Engineer: The target is the CB076 protein from Clupeocephala: MCDQAVLTVRLVRSFEHRNFKPVVYKDVNLDQTVDEFITFVKRDVSTRAGLPPPFKKYEYDTMKIIHQAHGAKTNELVMSLEDDEKLILRDDCRLTACGVANETELAFFKMADYEKFKANPQTEWW

The starting binder is a nanobody, with each chain numbered sequentially: EVQLVESGGGLVQAGGSLRLSCVASGITFSLSRQAWYRQPPGNERDWVATIYFRRRFYADSVKGRFTVSRDNAKNTLYLQMNSLEPEDTATYYCWDAANDIWGQGTLVTVSS

The predicted pose of the binder on its target:
């Protein structure tokens, strides 16, 4: 069964400076693999009108599910710096099998940036 | 009973190579994420490399010189370090994400 979903992909250029921009994708097939979806998003982003050039050429490689914190004080979605094993998508996993559903928001970033950010002993939620 | 034990550290001349090992006991490495970190003397702990499923990620300072790998049959994580520089001197730690556990570290000293 082919699922048609709406997903928001938050392109993250910097965790430290909270530098990100969302892109919305409609009619996403949730039966595709994470690797296929990453490839699609990277291709789309590289040519996407309205996206600043630094976001187009950044080498995103990893997706993690974002959950909006209940009772959040801001409009920003909160990505836990915990639960990586549950929330970071595996390359060969189907989107549905990784917990991606309609209206899911995903952070899309460089793992190197995330790991460097998390190495800070004063790490907070992001 | 759950432990990660690093080994393979030592004194090596600049330009040399060294391979670190991290053997897990009480758990089995899986398709989850493992990483190497290092703490230079008197400095904060830095991320070095991560292996996640079939993908490998590296800090810019070690990219092209270090290779992380995993042998699931031996329940062992490796860090191959080539073209070592004095700046690579540090205590190296193994970390398993699934269990959030660290090894006790192995010291690498690179002499000029």
């Amino acid at each position: 069964m082919c699922d048609q979903a709406v997903l928001t992909v938050r392109l993250v250029r910097s965790f430290e400076h909270r530098n990100f921009k969302p892109v919305v994708y409609k009619d996403v097939n949730l039966d595709q693999t994470v690797d296929e979806f990453i490839t699609f998003v990277k291709r789309d982003v590289s040519t996407r009108a309205g996206l600043p050039p630094p976001f187009k050429k950044y080498e995103y490689d990893t997706m993690k599910i974002i959950h909006q914190a209940h009772g959040a004080k801001t409009n920003e979605l909160v990505m836990s710096l915990e639960d990586d094993e549950k929330l970071i998508l595996r390359d060969d996993c189907r989107l549905t099998a990784c917990g991606v559903a309609n209206e899911t928001e995903l952070a899309f970033f460089k793992m190197a940036d995330y790991e460097k950010f998390k190495a800070n002993p004063q790490t907070e939620w992001w | 009973e759950v432990q990660l034990v690093e080994s393979g550290g030592g004194l090596v001349q600049a330009g040399g190579s060294l391979r670190l090992s991290c053997v897990a006991s009480g758990i089995t490495f899986s398709l989850s994420r493992q990483a190497w970190y290092r703490q230079p003397p008197g400095n904060e702990r830095d991320w070095v490399a991560t292996i996640y499923f079939r993908r490998r990620f590296y800090a810019d300072s070690v990219k092209g010189r270090f290779t992380v790998s995993r042998d699931n049959a031996k329940n062992t994580l490796y860090l191959q370090m080539n073209s070592l520089e004095p700046e690579d001197t540090a205590t190296y730690y193994c970390w398993d994400a699934a269990n959030d556990i660290w090894g006790q570290g192995t010291l690498v000293t690179v002499s000029s």

Analyst: All structures and binding changes here are computed predictions, with no laboratory measurement behind them.

Engineer: The first trial makes L31N and S32G in the binder's CDR1, Y52L in CDR2 and A98P in CDR3. What happens?

Analyst: Predicted affinity rises, and this becomes the parent sequence for further swaps. P98 rests against target E85, which alanine only grazed, and framework Y37 gains contact with target A119. Position 31 still skims target R90, while G32 loses a faint touch on E85. L52 gives up tyrosine's hydrogen bond to the target's I88 backbone and its packing on I88 and R90, so the set may gain despite that swap.

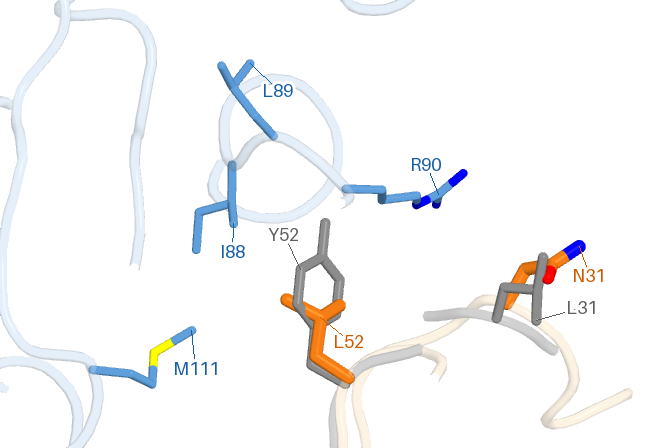
Y52L and L31N near target I88, R90 and M111, with old side chains gray, new ones orange and target residues blue. Each close-up shows one of several predicted models, with close polar atoms joined by dashes; the description keeps to bonds found in a majority of the models.

Engineer: What about R33H in CDR1 with R55H in CDR2?

Analyst: The pair is predicted to be very harmful. Binder R33 forms salt bridges with target D84, E85 and E115, while R55 pairs with target D61 and lies against D91. The variant has no reliable placement. Histidine is shorter and mostly uncharged, so it probably serves these acidic patches poorly.

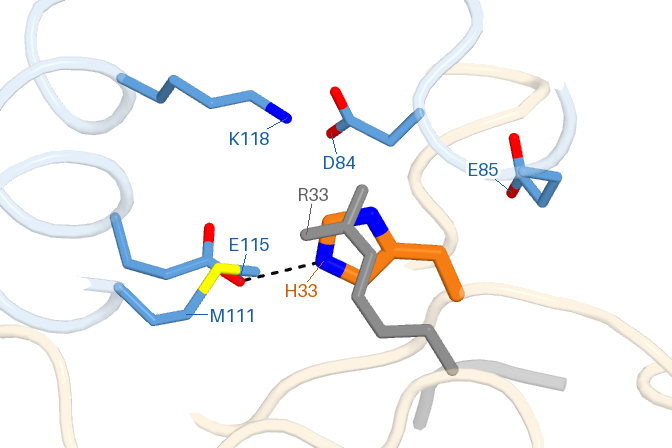
R33H near target D84, E85 and E115.

Engineer: And N31H with the CDR2 swaps R54I and F57L?

Analyst: Predicted affinity falls. H31 loses a light touch on target R90, I54 gains contact with target D91 and D92, and L57 keeps phenylalanine's partners, target D61 and M111. Elsewhere, binder R33 loses its salt bridges to D84 and E115, which may outweigh the gains.

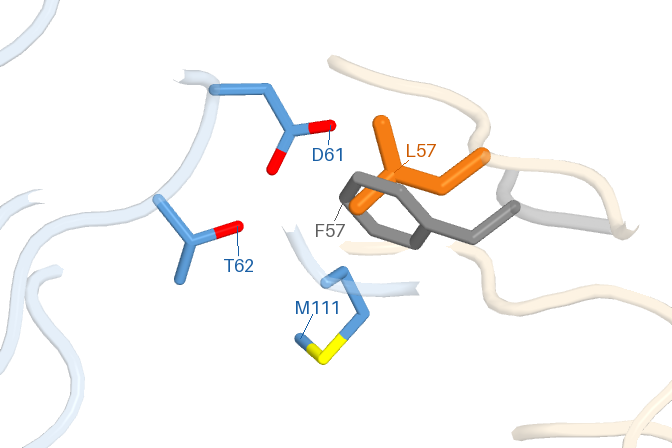
F57L beside target D61, T62 and M111.

Engineer: How do R56S in CDR2 and A97G in CDR3 fare?

Analyst: They are predicted to be helpful, and both join the parent sequence. Position 56 has no stable target contact before or after, and G97 only brushes target E85, where alanine packed. The contacts don't explain the gain.

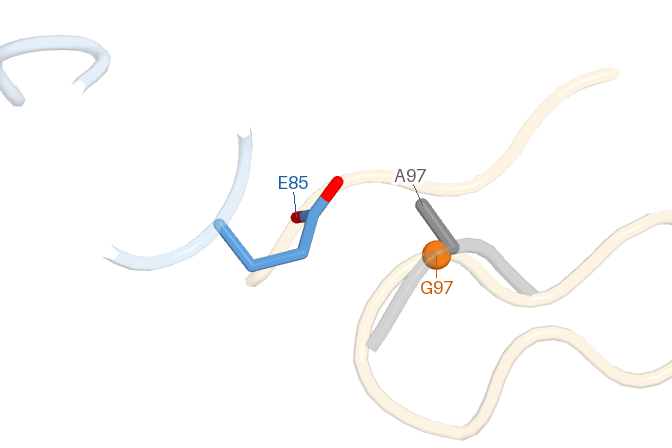
A97G beside target E85.

Engineer: Next come N31I, L52V, F53L and R55Y.

Analyst: Predicted affinity falls sharply, with no dependable bound arrangement. In the parent, N31 and L52 make only glancing contacts, but F53 lies against target R90 and D92, and R55 hydrogen-bonds to the target's D61 backbone. Changing those two, including removing a positive charge near acids, is the likelier cost.

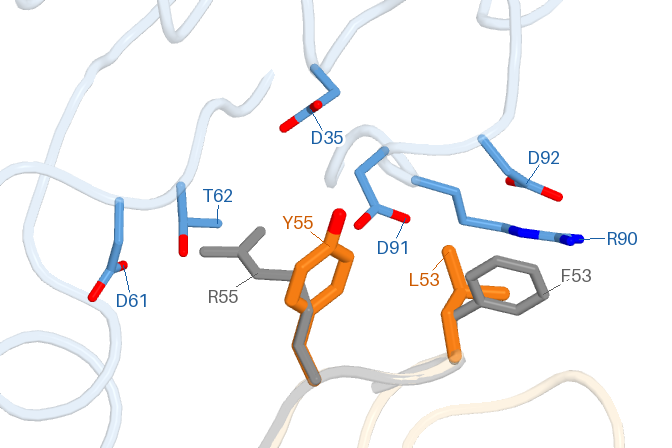
R55Y and F53L, overlaid on the parent's pose, near target D61, R90, D91 and D92.

Engineer: What do R33V, Y58N and G97I do?

Analyst: They are predicted to be very harmful, leaving the binding mode uncertain. Binder Y58 and G97 only graze target A112 and E85, respectively. Valine cannot replace R33's salt bridges, making it the main suspect, though a bulky I97 could contribute.

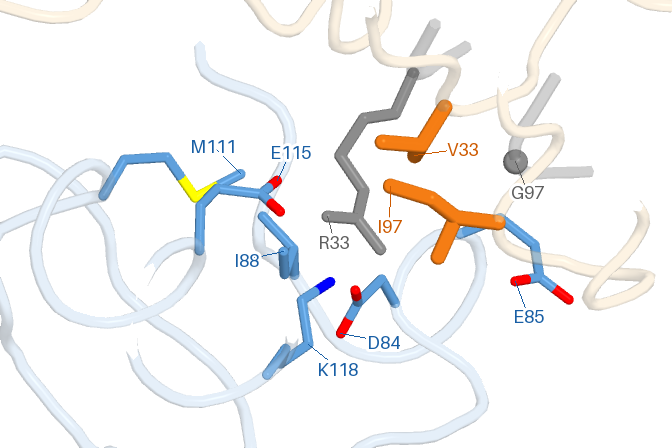
R33V and G97I near target D84, E85 and E115.

Engineer: Suppose CDR2 takes F53G and F57Y.

Analyst: That is predicted to be harmless but no real gain, so the parent sequence stays. G53 gives up the ring's packing on target R90 and D92, while Y57 still covers target D61 and M111. Binder R54 gains a backbone hydrogen bond to target D91, and R55 a salt bridge to target D35, but binder T50 loses its hydrogen bond to target E115. These changes may cancel.

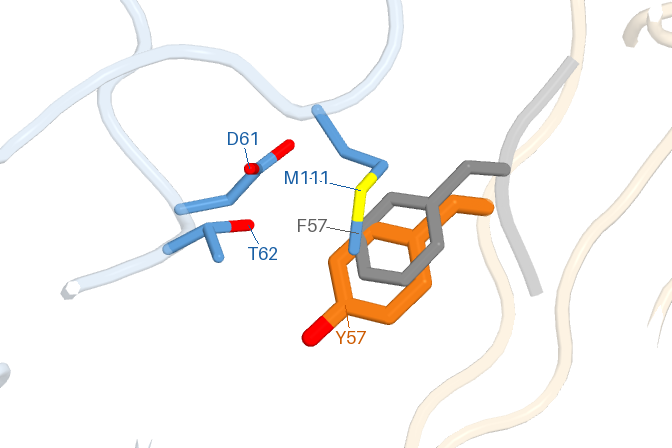
F57Y beside target D61, T62 and M111.

Engineer: How about R54H, F57N, Y58F and P98A?

Analyst: Predicted affinity falls steeply, and no trustworthy complex emerges. Of the four parent residues, only F57 packs firmly, against target D61 and M111. Small, polar asparagine probably covers that methionine poorly, though its effect isn't isolated.

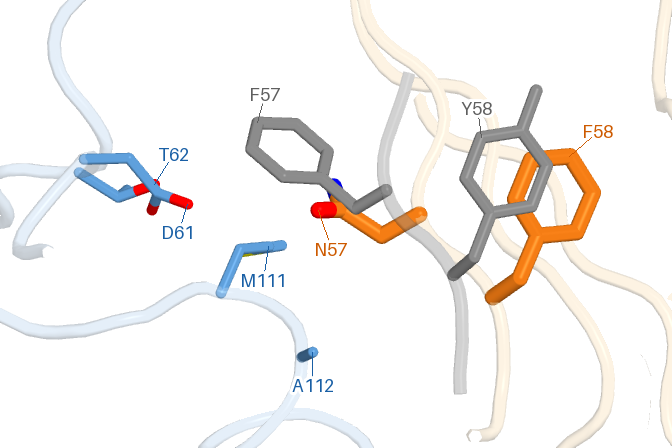
F57N and Y58F near target D61, M111 and A112.

Engineer: What follows from R33Q, F53W, F57L and P98G?

Analyst: A large fall in predicted affinity. Q33 hydrogen-bonds to target D84 and E115 but has no charge for salt bridges. W53 shifts onto target I88, L89 and R90, L57 loses target D61, and G98 adds a backbone hydrogen bond to target E85. Binder D96 also comes near E85, so the acidic patch loses a positive partner and gains a negative neighbour, a plausible penalty.

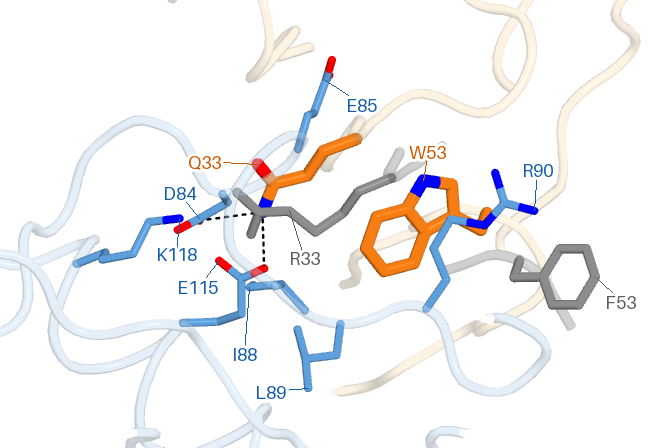
R33Q and F53W near target D84, E85, I88, R90 and E115.

Engineer: And L52Y, restoring the tyrosine, together with P98I?

Analyst: This combination is predicted to be very harmful. Y52 regains its hydrogen bond to the target's I88 backbone and packs against I88 and R90, where leucine made little contact. I98, like proline, just skims target E85. The contacts don't account for the loss; perhaps proline's rigidity helps shape CDR3.

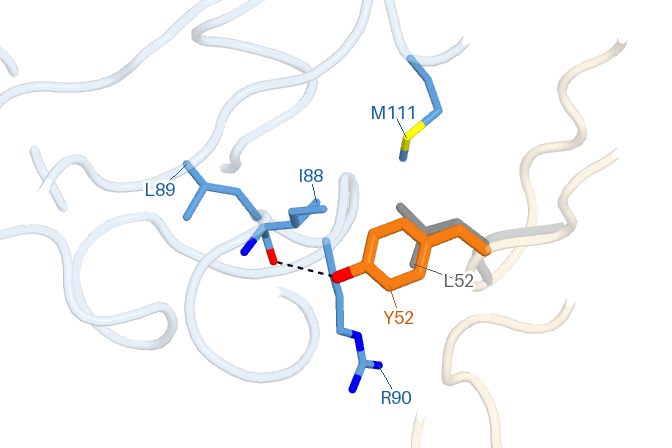
L52Y near target I88, L89 and R90.

Engineer: Take R33I, R54Y, R55N and F57Y.

Analyst: Predicted affinity falls a long way, and the binder cannot be placed with confidence. Y57 was tolerated earlier, and R54 hardly reaches target D92. Suspicion rests more on losing R33 and R55, which both face target acids.

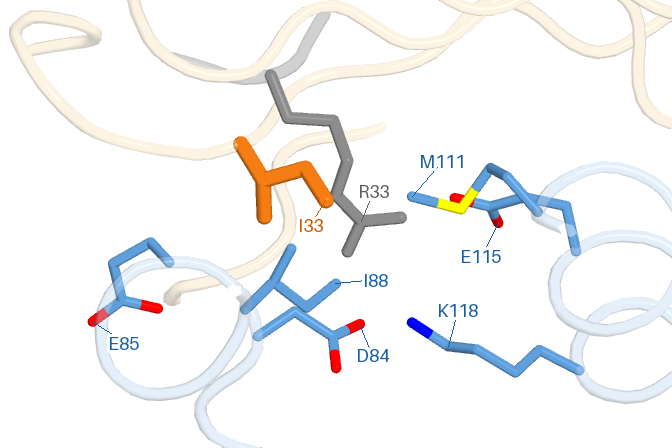
R33I near target D84, E85 and E115.

Engineer: What of R33Y, L52W, R55N and G97L?

Analyst: These are predicted to be strongly harmful. Y33 hydrogen-bonds to target E115 and K118, W52 lies along target I88 to R90, and L97 brushes the acidic patch. N55 hydrogen-bonds to target D91, whereas arginine bonded to the D61 backbone. The new contacts apparently cannot make up for the missing salt bridges at 33.

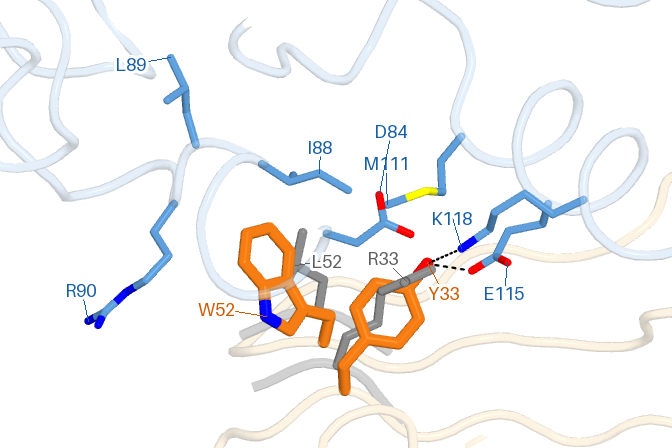
R33Y and L52W near target I88, R90, E115 and K118.

Engineer: Then R33V, F53V and G97S?

Analyst: Predicted affinity falls heavily, with no convincing pose. The swaps remove R33's charge and the ring lying on target R90 and D92, and add a side chain near target E85. Since a variant with G53 was tolerated, losing R33 seems the stronger explanation.

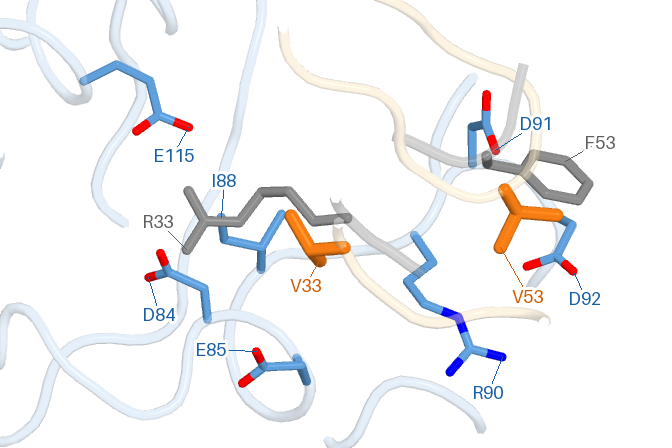
R33V and F53V near target D84, E85, R90 and D92.

Engineer: What happens when L52Y, F53G and F57Y come together?

Analyst: They are predicted to be helpful, and all three enter the parent sequence. Y52 replaces leucine's faint contacts with a hydrogen bond to the target's I88 backbone and packing along I88, L89 and R90. G53 sheds the ring's packing, and Y57 stays on target D61 and M111. Again binder R54 bonds to target D91 and R55 to target D35, while T50 loses its bond to E115. F53G and F57Y alone were neutral on the same parent, so Y52 earns the credit in this setting. Its earlier poor showing may reflect I98 or the different CDR2 neighbours.

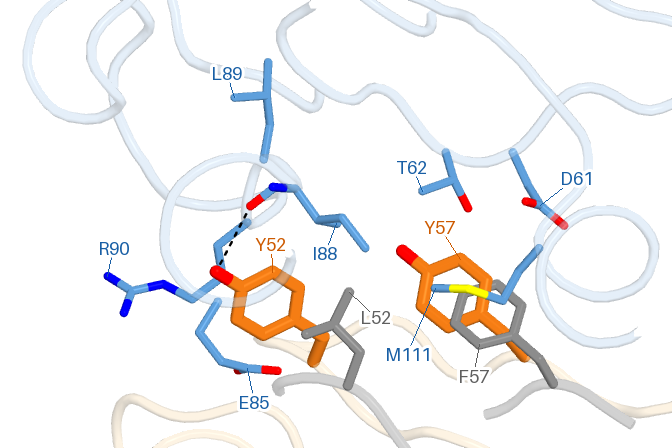
L52Y and F57Y near target D61, I88, R90 and M111.

Engineer: How do T50S, Y52F and Y57R, all in CDR2, compare?

Analyst: Predicted affinity falls. F52 keeps the packing but lacks the hydroxyl that bonds to the target's I88 backbone. S50 loses light contacts with target M111 and E115, and binder R54 loses its bond to target D91. R57 adds salt bridges to target D61 and D91, so extra charge pairing doesn't guarantee a gain.

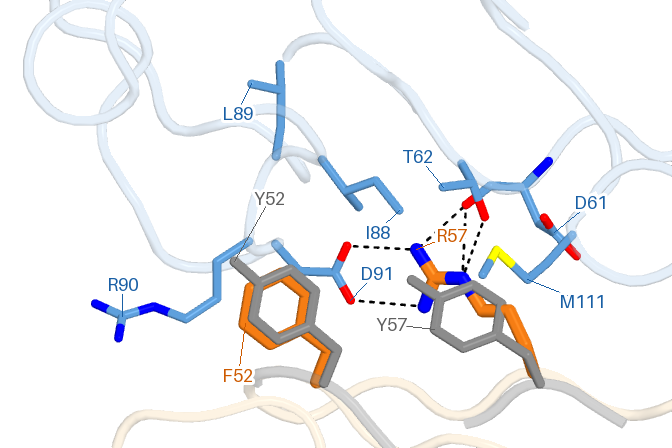
Y52F and Y57R near target D61, I88, D91 and M111.

Engineer: And Y52W, Y57D and Y58D?

Analyst: The set is predicted to be very harmful. W52 leaves the target's I88 loop for D61, T62 and M111, losing the backbone hydrogen bond. D57 gains a salt bridge to target K110 but sits near the like-charged D61, while position 58 still just grazes target A112. Both the displaced ring and the repulsion could matter.

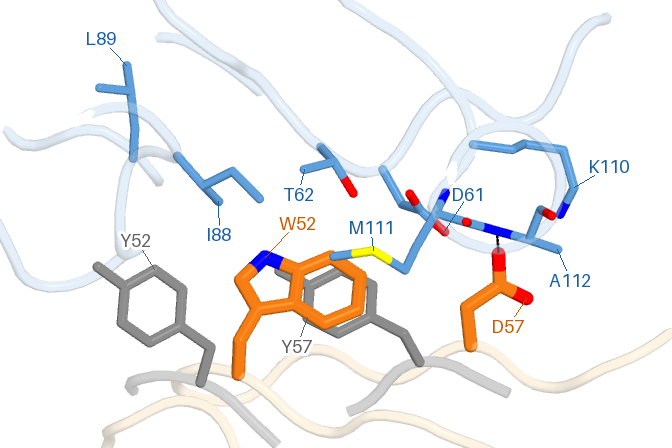
Y52W and Y57D near target D61, I88, K110 and M111.

Engineer: What about W95D and G97S in CDR3?

Analyst: Predicted affinity falls sharply. S97 sits more closely on target E85 than glycine did, and D95 loses tryptophan's slight touch there. Binder R33, though unchanged, loses its salt bridges to target D84 and E85. Aspartate may compete for the arginine, or tryptophan may have helped position it.

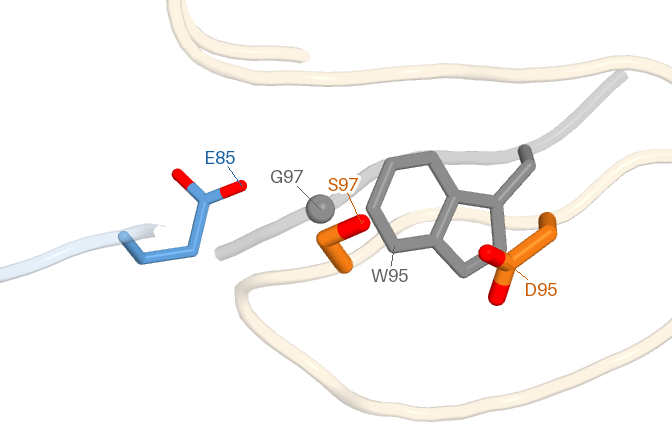
G97S and W95D near target E85.

Engineer: Which design comes out best overall?

Analyst: The one carrying L31N, S32G, F53G, R56S, F57Y, A97G and A98P, with the original Y52 restored. Its predicted affinity is far above the start's, and its interface is confidently modelled.

Its sequence is: EVQLVESGGGLVQAGGSLRLSCVASGITFSNGRQAWYRQPPGNERDWVATIYGRRSYYADSVKGRFTVSRDNAKNTLYLQMNSLEPEDTATYYCWDGPNDIWGQGTLVTVSS

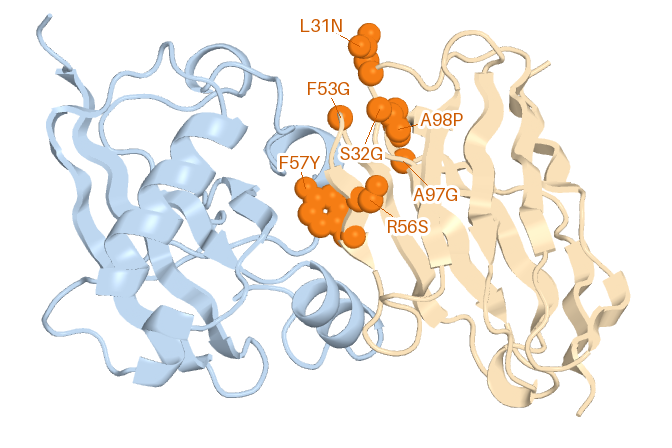
The final complex, with the target pale blue, the binder pale orange and side chains that differ from the start as orange spheres.

Engineer: So what does this target want from a binder?

Analyst: The predictions favor well-placed positive charge: binder R33 against target D84, E85 and E115, and binder R55 by target D35 and D91. Every trial replacing either fares far worse, though always with other swaps present.

They also favor tyrosine at 52, its ring along target I88 to R90 and its hydroxyl on the I88 backbone, accompanied by glycine at 53 and an aromatic residue at 57 over target D61 and M111. Binder R54 adds a backbone hydrogen bond to D91. From the framework, W47 covers target M111, A112 and E115, and D60 pairs with target K110, though neither is varied. In CDR3, keeping W95, G97 and P98 is favored, possibly for loop shape.

The changes to avoid, on these predictions, are neutral residues at 33 or 55, acids at 57 or 95 near the target's own acids, and larger side chains at 97, bearing in mind that each warning comes from combined swaps.